# Substitutions in a minibinder against L-threonylcarbamoyladenylate synthase

The target is L-threonylcarbamoyladenylate synthase from Elusimicrobiota, or possibly one domain of it.

Target sequence: MRKTLIFKTEEMTPEYMLLAAQALEKGAVAVLPTDTVYGIGTGAFCETAIAEIYRIKERPATSPLQILTGSLRQAHQVARFSPAAEKLAQAYWPGALTAIVPPSDKGKPLARGFAGLGIRVPGNTFLVKLLSLMQAPMACTSANLHGQPVLTDEKGILETFKGKVDYIFLGGTLSPTASSVVDLTGETPVLLREGGIARAALEQTMGLALQGKKEA

Starting minibinder, 91 residues: VKSFKLKAPSKDPRFALAGVKRAAREFFEKIRENPDEPILRGTIEAPLPSARRLQAILDFLNELNEQGIGQIIIHTDGRLRIDLEYDRRLQ

Predicted starting complex, target first:
Amino acid sequence: MRKTLIFKTEEMTPEYMLLAAQALEKGAVAVLPTDTVYGIGTGAFCETAIAEIYRIKERPATSPLQILTGSLRQAHQVARFSPAAEKLAQAYWPGALTAIVPPSDKGKPLARGFAGLGIRVPGNTFLVKLLSLMQAPMACTSANLHGQPVLTDEKGILETFKGKVDYIFLGGTLSPTASSVVDLTGETPVLLREGGIARAALEQTMGLALQGKKEA
Amino acid sequence: VKSFKLKAPSKDPRFALAGVKRAAREFFEKIRENPDEPILRGTIEAPLPSARRLQAILDFLNELNEQGIGQIIIHTDGRLRIDLEYDRRLQ
């Protein structure tokens, strides 16, 4: 049995934002708008809450959560950035770039056995403010049941998640921009998905060629 | 299913908790008054309180969960709206 606190993001006061940030750090589970789709997330080190997200979504344990931070400074606390990764982050964050980067010592638990973390400072003003009030990053994934369409409007979010999560933050109907995904864990950056940031722009920013999706 | 619009608390945010407590007592009275009804729903409206007072309301609502109110939905769209559901079949 779970009570759900529902906010409209446009009506959030700084006091309510801080209350929510503190709850997320203690393992509250929230559905919230991003610059792509609605996400479901919790404090990234809150293992019980992360397990709850996997149960709610019926998500395979083999599908890692994305790491969201409110700033590049917060991202540096949990991840190591090569010069190429730093250039991309400075050019495109907050925004539609997901960087797969090696964890720092503090970030190793977040990698969950993978070589890198998929990390982003999202291009959503409300979410950046919320993340900036948190001491830890957020672990997050799309707010939909596994195998079902992603949800972009408030009605679908409420029907699916009301009573199942601690918070729902309603940010209207989203016009999603897919993130571009770059693997920066190796010597040569690999473009895993071309989203809102084109390959040519990414290459120009880094001063490096990107490999396409490689089967290696 | 029977649904009740519970007595509205004061418009003063400082009394939101007291109003929510009074409305919750009314809801339990409706539960007792309708022993044959399998599902009862109640709606409480209150002014939107400060963050500290909201936390006090949330702590009180946790006590209602422990007393068998199975689903509590809280909206904060300009005012505080609390939807309660009691399902006698789950008790």
């Amino acid at each position: 049995m779970r009570k759900t606190l529902i906010f409209k993001t446009e009506e959030m006061t700084p006091e309510y934002m801080l209350l929510a940030a503190q709850a997320l750090e203690k393992g509250a589970v929230a559905v919230l708008p991003t610059d792509t789709v609605y996400g479901i997330g919790t404090g990234a080190f809150c293992e019980t809450a992360i397990a709850e997200i996997y149960r709610i979504k019926e998500r395979p344990a083999t599908s890692p959560l994305q790491i969201l931070t409110g700033s590049l400074r917060q991202a540096h606390q949990v991840a190591r950035f090569s010069p190429a990764a730093e250039k991309l982050a400075q050019a495109y964050w907050p925004g539609a770039l997901t960087a797969i980067v090696p964890p720092s010592d503090k970030g190793k638990p977040l990698a969950r056995g993978f070589a890198g973390l998929g990390i982003r400072v999202p291009g959503n003003t409300f979410l950046v403010k919320l993340l900036s009030l948190m001491q830890a990053p957020m672990a997050c994934t799309s707010a939909n049941l596994h195998g079902q369409p992603v949800l972009t409007d408030e009605k679908g979010i409420l029907e699916t998640f009301k009573g199942k999560v601690d918070y729902i933050f309603l940010g209207g109907t989203l016009s999603p921009t897919a993130s571009s995904v770059v693997d920066l864990t190796g010597e040569t950056p690999v473009l895993l998905r071309e989203g809102g940031i084109a390959r040519a722009a990414l290459e120009q920013t880094m001063g490096l060629a990107l490999q396409g999706k490689k089967e290696a | 299913v029977k649904s009740f619009k519970l007595k509205a608390p004061s418009k003063d945010p400082r009394f939101a908790l007291a109003g929510v407590k009074r409305a919750a007592r009314e809801f339990f009275e409706k539960i007792r008054e309708n022993p044959d009804e399998p599902i009862l729903r109640g709606t409480i409206e209150a002014p939107l309180p400060s963050a500290r007072r909201l936390q006090a309301i949330l702590d009180f609502l946790n006590e209602l969960n422990e007393q068998g109110i199975g689903q509590i939905i809280i909206h904060t769209d300009g005012r505080l709206r609390i939807d309660l559901e009691y399902d006698r079949r789950l008790q």

All structures and changes in binding described here are computational predictions, not experimental observations.

Step 1. L54D/Q55N changes two neighbours in the binder's second helix, where L54 rests against target Y16 and Q55 grazes target L19. Predicted affinity falls, and the starting design remains the running best. The variant cannot be placed on the target with confidence, so it offers no contacts to inspect. Putting a carboxylate where leucine covers an aromatic ring is a plausible cost, but the two substitutions cannot be judged separately.

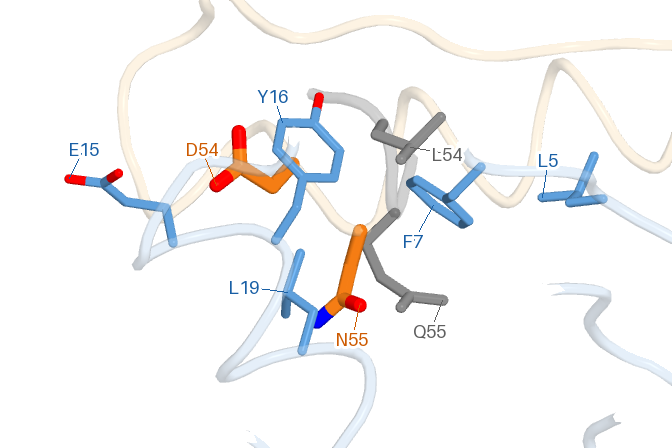
The L54D/Q55N site, with old side chains in gray, new ones in orange and target L5, F7, E15, Y16 and L19 in blue. Only one of the repeated predictions is pictured each time, with dashes for its possible hydrogen bonds; the text goes by what most predictions agree on, which may be fewer bonds.

Step 2. Q55R alters only the helix glutamine that lightly touches target L19. The variant is predicted to bind far worse and is set aside, having no reliable pose. A long, charged side chain may be awkward beside that leucine, although so faint an original contact hardly explains so large a loss.

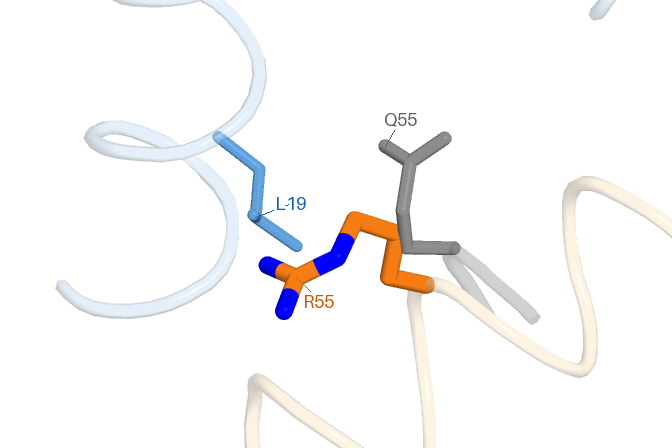
Binder substitution Q55R beside target L19.

Step 3. D77N turns an acid into an amide in the loop after the binder's third strand, where D77 just reaches target E11. The predicted effect is negative, and the aspartate stays. One might expect removing a negative charge near a glutamate to help, but the modelled complex becomes uncertain, and the contacts do not say why.

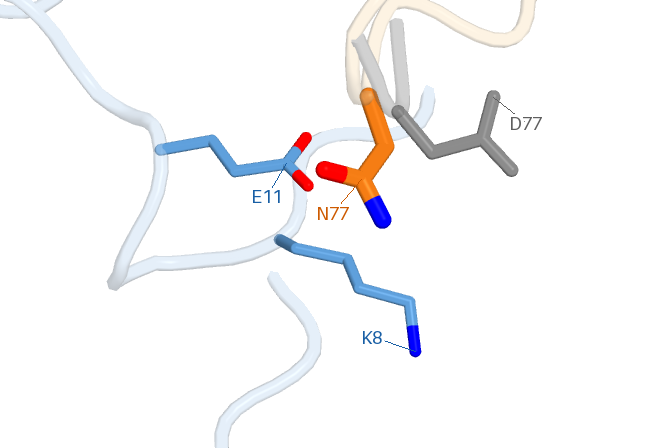
D77N laid onto the earlier design's pose, near target K8 and E11.

Step 4. I73V removes one carbon from a third-strand side chain that lies against target K162. Predicted affinity is far lower, so the running best is unchanged. No convincing binding mode emerges. Valine suits a strand well, which suggests that the trouble lies in lost nonpolar bulk, either against the target or within the binder.

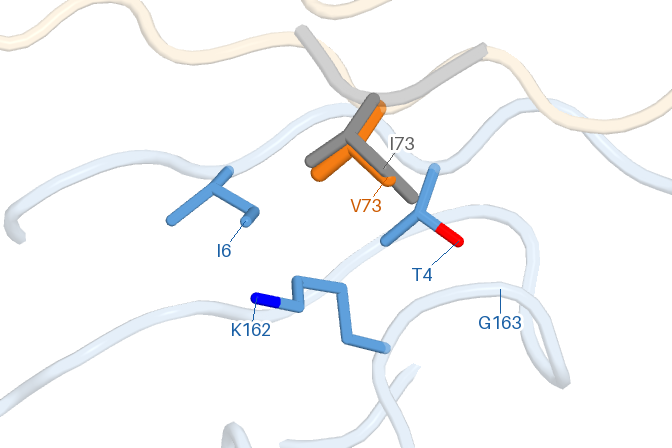
I73V superimposed on the earlier pose, with target T4, I6, K162 and G163.

Step 5. P49A replaces a binder loop proline whose backbone hydrogen-bonds to target Y16. The substitution is predicted to be harmful and is dropped, with the variant's placement unresolved. Alanine has the same backbone carbonyl to offer, so the proline ring probably contributes by holding the loop in a shape that meets the tyrosine.

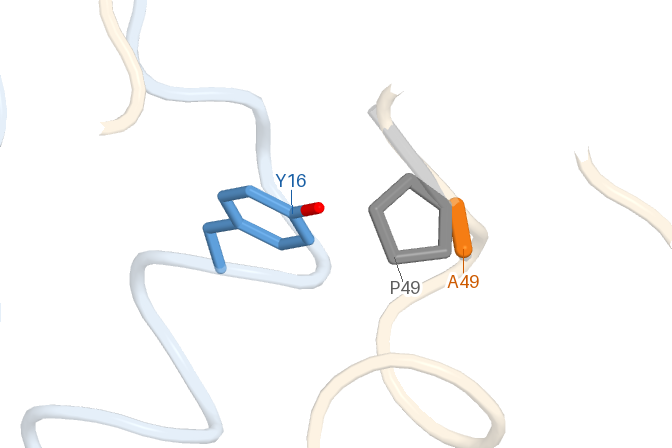
P49A overlaid on the earlier pose, next to target Y16.

Step 6. A56E/Q71M changes one residue in the second helix and one in the third strand, neither in consistent contact with the target. Predicted affinity rises, and the double variant becomes the running best. E56 still has no steady partner, while M71 brushes target R2 and binder L61 now settles against target K3. A flexible, nonpolar methionine may suit the aliphatic stems of the basic residues there, but this step alone cannot assign the gain to either substitution.

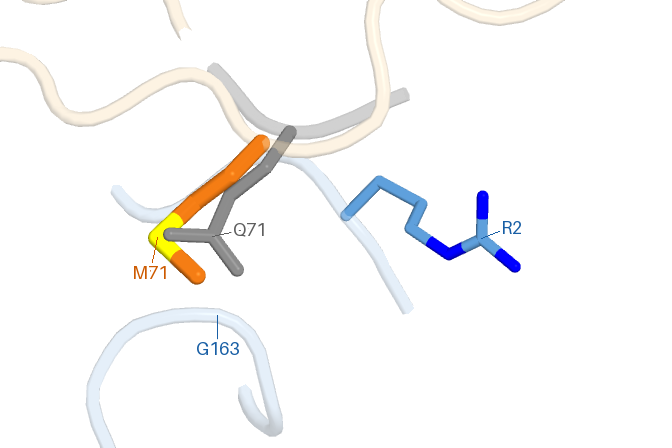
Binder substitution Q71M with target R2 and G163.

Step 7. L48Q puts an amide in place of the binder loop leucine that leans on target Y16. Predicted affinity falls steeply against the new running best, and L48 is retained. The variant has no dependable docked position. Glutamine is roughly leucine's size, so the likely problem is polarity where the tyrosine ring favors a hydrocarbon partner.

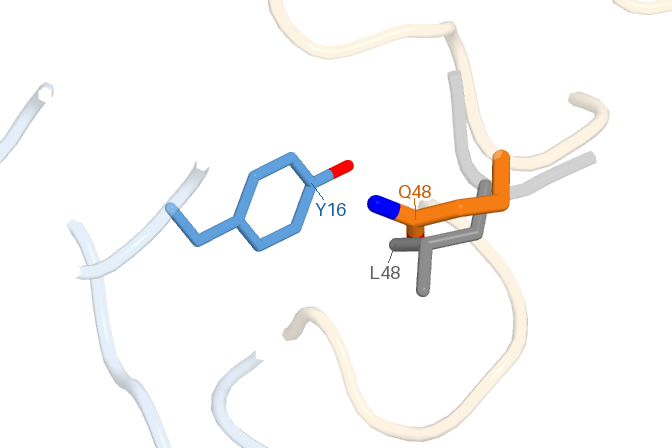
L48Q placed on the earlier pose, beside target Y16.

Step 8. M71Q restores the original glutamine where methionine skims target R2, leaving A56E as the only difference from the start. The predicted effect is strongly negative, with no trustworthy pose, and M71 stays. This separates the pair from step 6: A56E is not sufficient, and the gain appears to depend on methionine. Its light touch on R2 does not account for that importance.

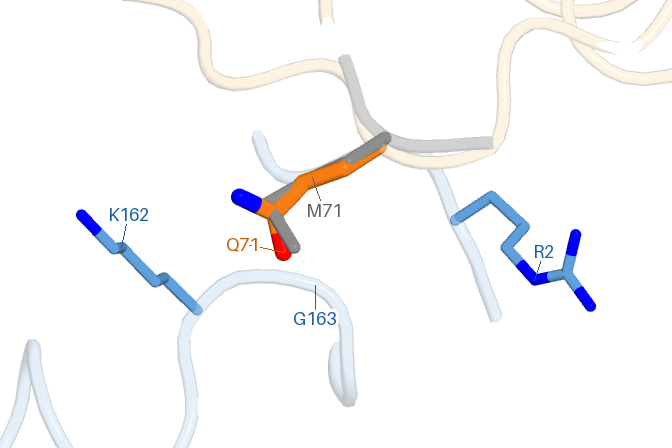
M71Q laid onto the earlier pose, with target R2, K162 and G163.

Step 9. M71F/I72K changes adjacent strand residues. M71 has its marginal contact with target R2, while I72 lies against target K3 and pairs its backbone with target T4. This variant is predicted to bind much worse and is discarded. Its position on the target is uncertain. A new lysine could be repelled by target R2, K3 and K162, or the rigid ring could fit poorly where methionine bends, and the result cannot distinguish these.

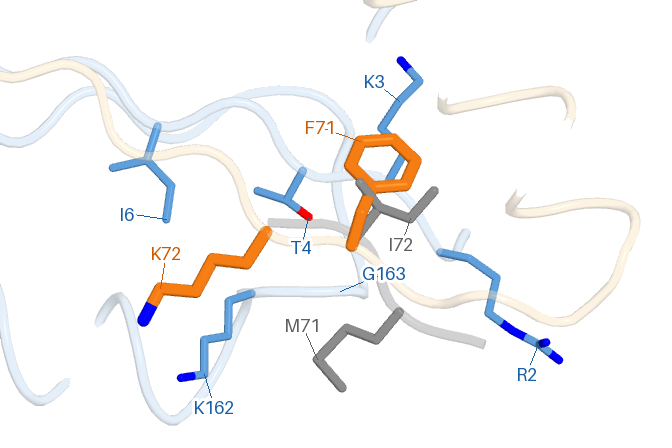
M71F/I72K superimposed on the earlier pose, among target R2, K3, T4, I6, K162 and G163.

Step 10. L54E substitutes the helix leucine, which in the running best contacts both Y16 and L19 of the target. Predicted affinity is much lower, and the leucine is kept. There is no credible complex to examine, but here the loss belongs to position 54 alone. Consistent with step 1, an acid probably gives up nonpolar packing and is costly to strip of water on this patch.

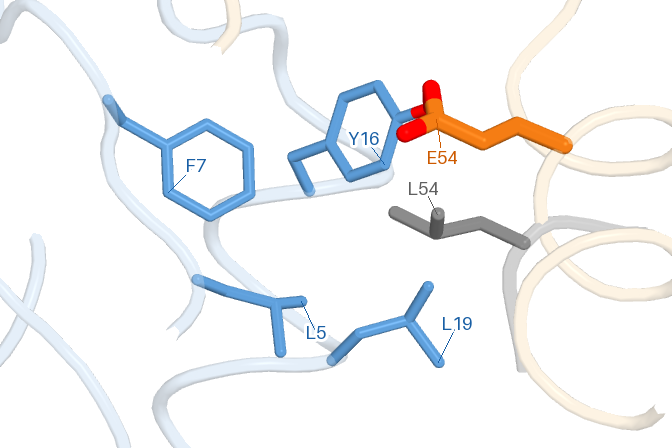
Binder substitution L54E with target L5, F7, Y16 and L19.

Step 11. L48E places an acid at the loop position where leucine meets target Y16. It is predicted to be very harmful and is not carried forward. Again the binding mode is undefined. Since neutral glutamine and charged glutamate both fare badly here, loss of the hydrophobic contact is a simpler explanation than charge alone.

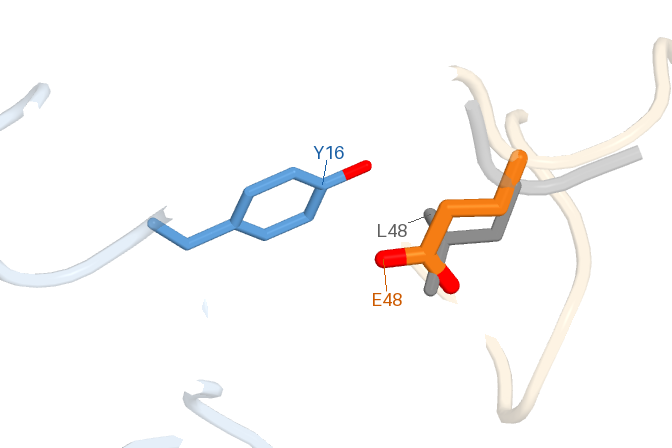
L48E overlaid on the earlier pose, beside target Y16.

Step 12. L61F/G78N changes a helix leucine that sits against target K3 and a loop glycine that grazes target E11. Predicted affinity is essentially unchanged, so the step 6 design remains the running best. F61 only brushes K3, and N78 has no lasting contact. Elsewhere, binder L58 and M71 gain packing against K3, M71 takes over from I72 in backbone pairing with target T4, and binder I73 leaves target I6 and K162. These gains and losses may roughly cancel.

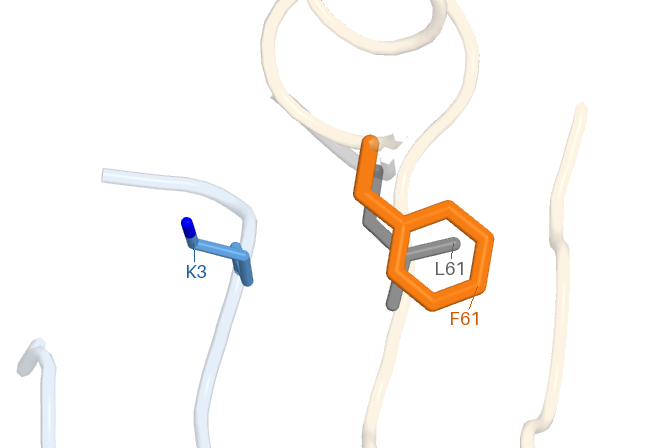
Binder substitution L61F next to target K3.

Step 13. H75F exchanges one ring for another in the third strand, where histidine makes glancing contact with target I6. Predicted affinity rises sharply, making this the running best. F75 nestles against target L5, F7 and Y16 and forms a backbone hydrogen bond with I6. The likely attraction is that a fully nonpolar ring can bury itself in this hydrophobic cluster. The pose also shifts, and the strand pairing appears to slip by one residue. Binder M71 takes over the contacts of I72 with target K3 and T4, I72 now faces target I6 and K162, and I73 lies on target K3 and L5. In the helix, binder N65 gains a hydrogen bond to the backbone of target M1, while L61 loses its contact with K3.

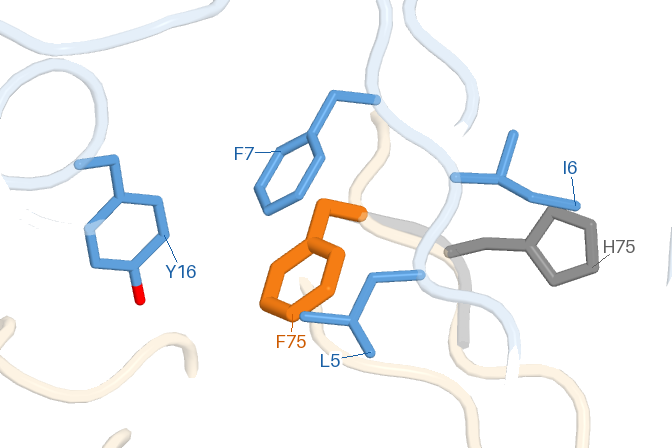
Binder substitution H75F among target L5, I6, F7 and Y16.

Step 14. D77R reverses the charge of the loop aspartate, which now makes a backbone hydrogen bond to target E11 and holds its own negative charge close to that glutamate. The predicted effect is neutral, and D77 stays. R77 keeps the hydrogen bond and removes the like-charge pairing. That repulsion therefore seems to cost little, perhaps because water screens it.

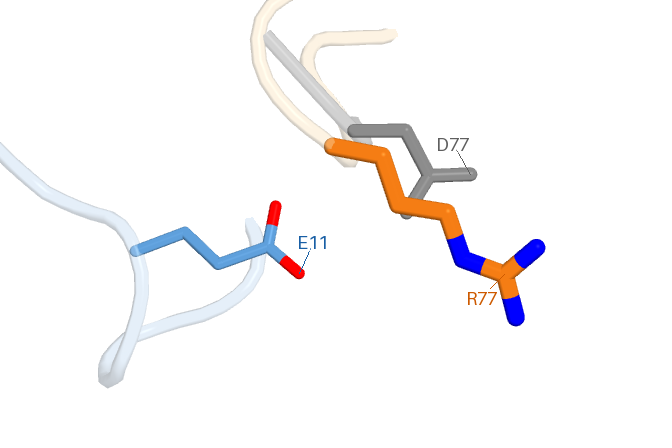
Binder substitution D77R beside target E11.

Step 15. I73L/F75H changes two residues on the same face of the strand. I73 contacts target K3 and L5 and pairs with the backbone of T4 and I6, while F75 sits against target L5, F7 and Y16 and also pairs with I6. Predicted affinity falls a long way, and the step 13 design stands. L73 now lies against target K162 and H75 against I6, and binder N65 loses its bond to target M1. This resembles the earlier strand register, which points toward the loss of phenylalanine, though the pair alone cannot establish that.

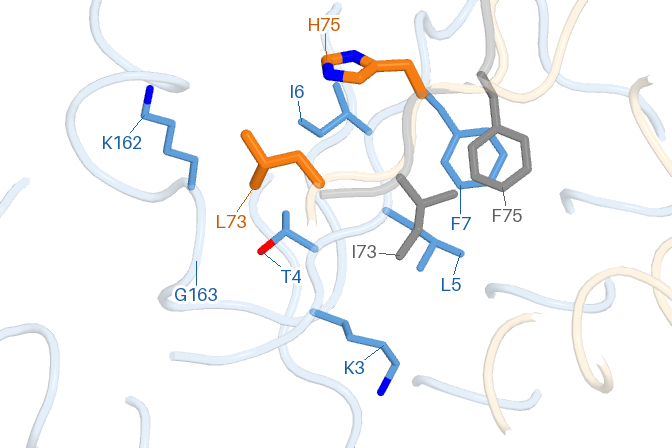
Binder substitutions I73L/F75H with target K3 through F7, K162 and G163.

Step 16. I72A shortens the strand residue that spans target I6 and K162. The variant is predicted to bind worse, so isoleucine remains. A72 still touches K162 but no longer reaches I6, and the backbone hydrogen bond between binder M71 and target T4 disappears. The larger side chain probably helps hold the neighbouring backbones together as well as providing its own packing.

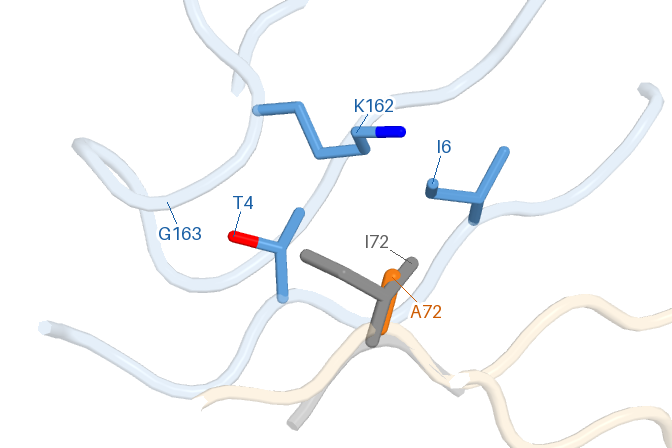
Binder substitution I72A with target T4, I6, K162 and G163.

Step 17. I73T introduces a hydroxyl where isoleucine covers target K3 and L5 and pairs with the backbone of T4 and I6. The predicted effect is large and negative, leaving the running best as it is. The variant finds no well-defined pose. Threonine retains the beta branching that strands favor, so the missing property is probably hydrophobic bulk, as with valine in the earlier pose.

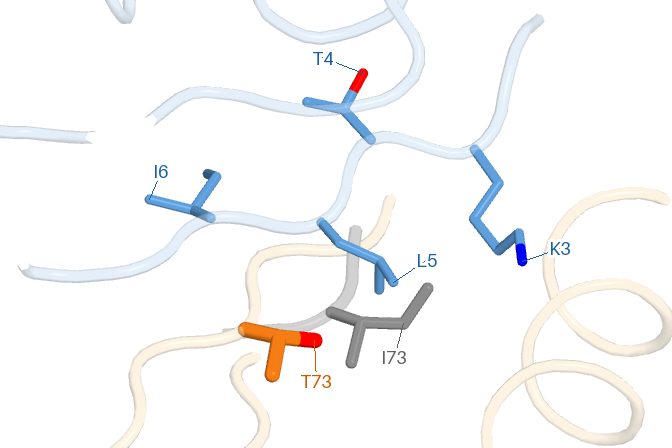
Binder substitution I73T alongside target K3, T4, L5 and I6.

Step 18. I73L moves the branch point of that same side chain, which rests on target K3 and L5, this time with F75 in place. Predicted affinity is higher, and the variant becomes the running best. L73 preserves both packing contacts and the backbone bonds to target T4 and I6, while binder I72 gains a contact with target M1. Leucine keeps the nonpolar volume in a shape that may fit more comfortably. The result also supports F75H as the cause of the loss in step 15.

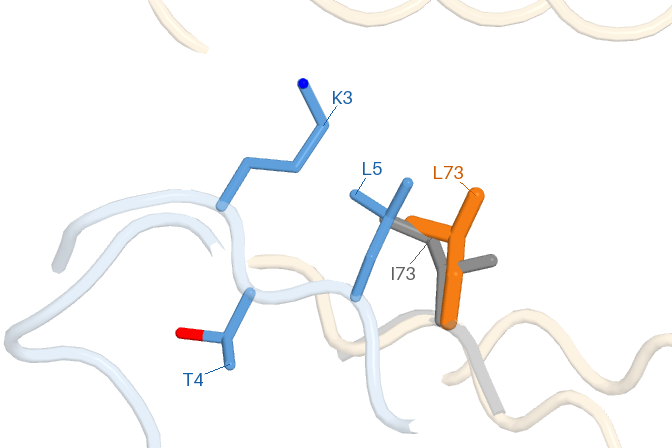
Binder substitution I73L with target K3, T4 and L5.

The best design overall carries A56E/Q71M/I73L/H75F. It is predicted to bind far better than the starting design, and its interface is modelled with confidence.

Final sequence: VKSFKLKAPSKDPRFALAGVKRAAREFFEKIRENPDEPILRGTIEAPLPSARRLQEILDFLNELNEQGIGMILIFTDGRLRIDLEYDRRLQ

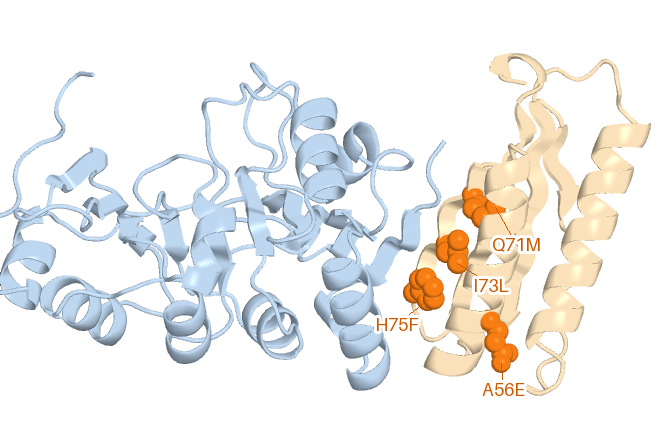
The whole final complex, with the target in pale blue, the binder in pale orange and the side chains of A56E/Q71M/I73L/H75F as orange spheres.

For this target, the predictions favor a binder strand that pairs with the backbone of target T4 and I6 and carries sizeable nonpolar side chains on both faces. On one face, binder F75 meets target L5, F7 and Y16, L73 covers K3 and L5, and M71 lies along K3. On the other, binder I72 reaches target M1, I6 and K162, with I74 also against I6. Beside the strand, the predictions favor leucines at binder positions 48 and 54 and proline at 49 around target Y16. Hydrogen bonds from binder A51, N62, N65 and D77 to target E15, K3, M1 and E11, respectively, complete the modelled interface.

The changes to avoid, by the same predictions, are polar or acidic replacements for binder L48 and L54, smaller side chains at 72 or 73, alanine at 49, arginine at 55, and a return to glutamine at 71 or histidine at 75. Neither removing nor reversing the charge at binder position 77 raises predicted affinity, so nonpolar fit along the paired strand looks more rewarding than charge matching near target E11.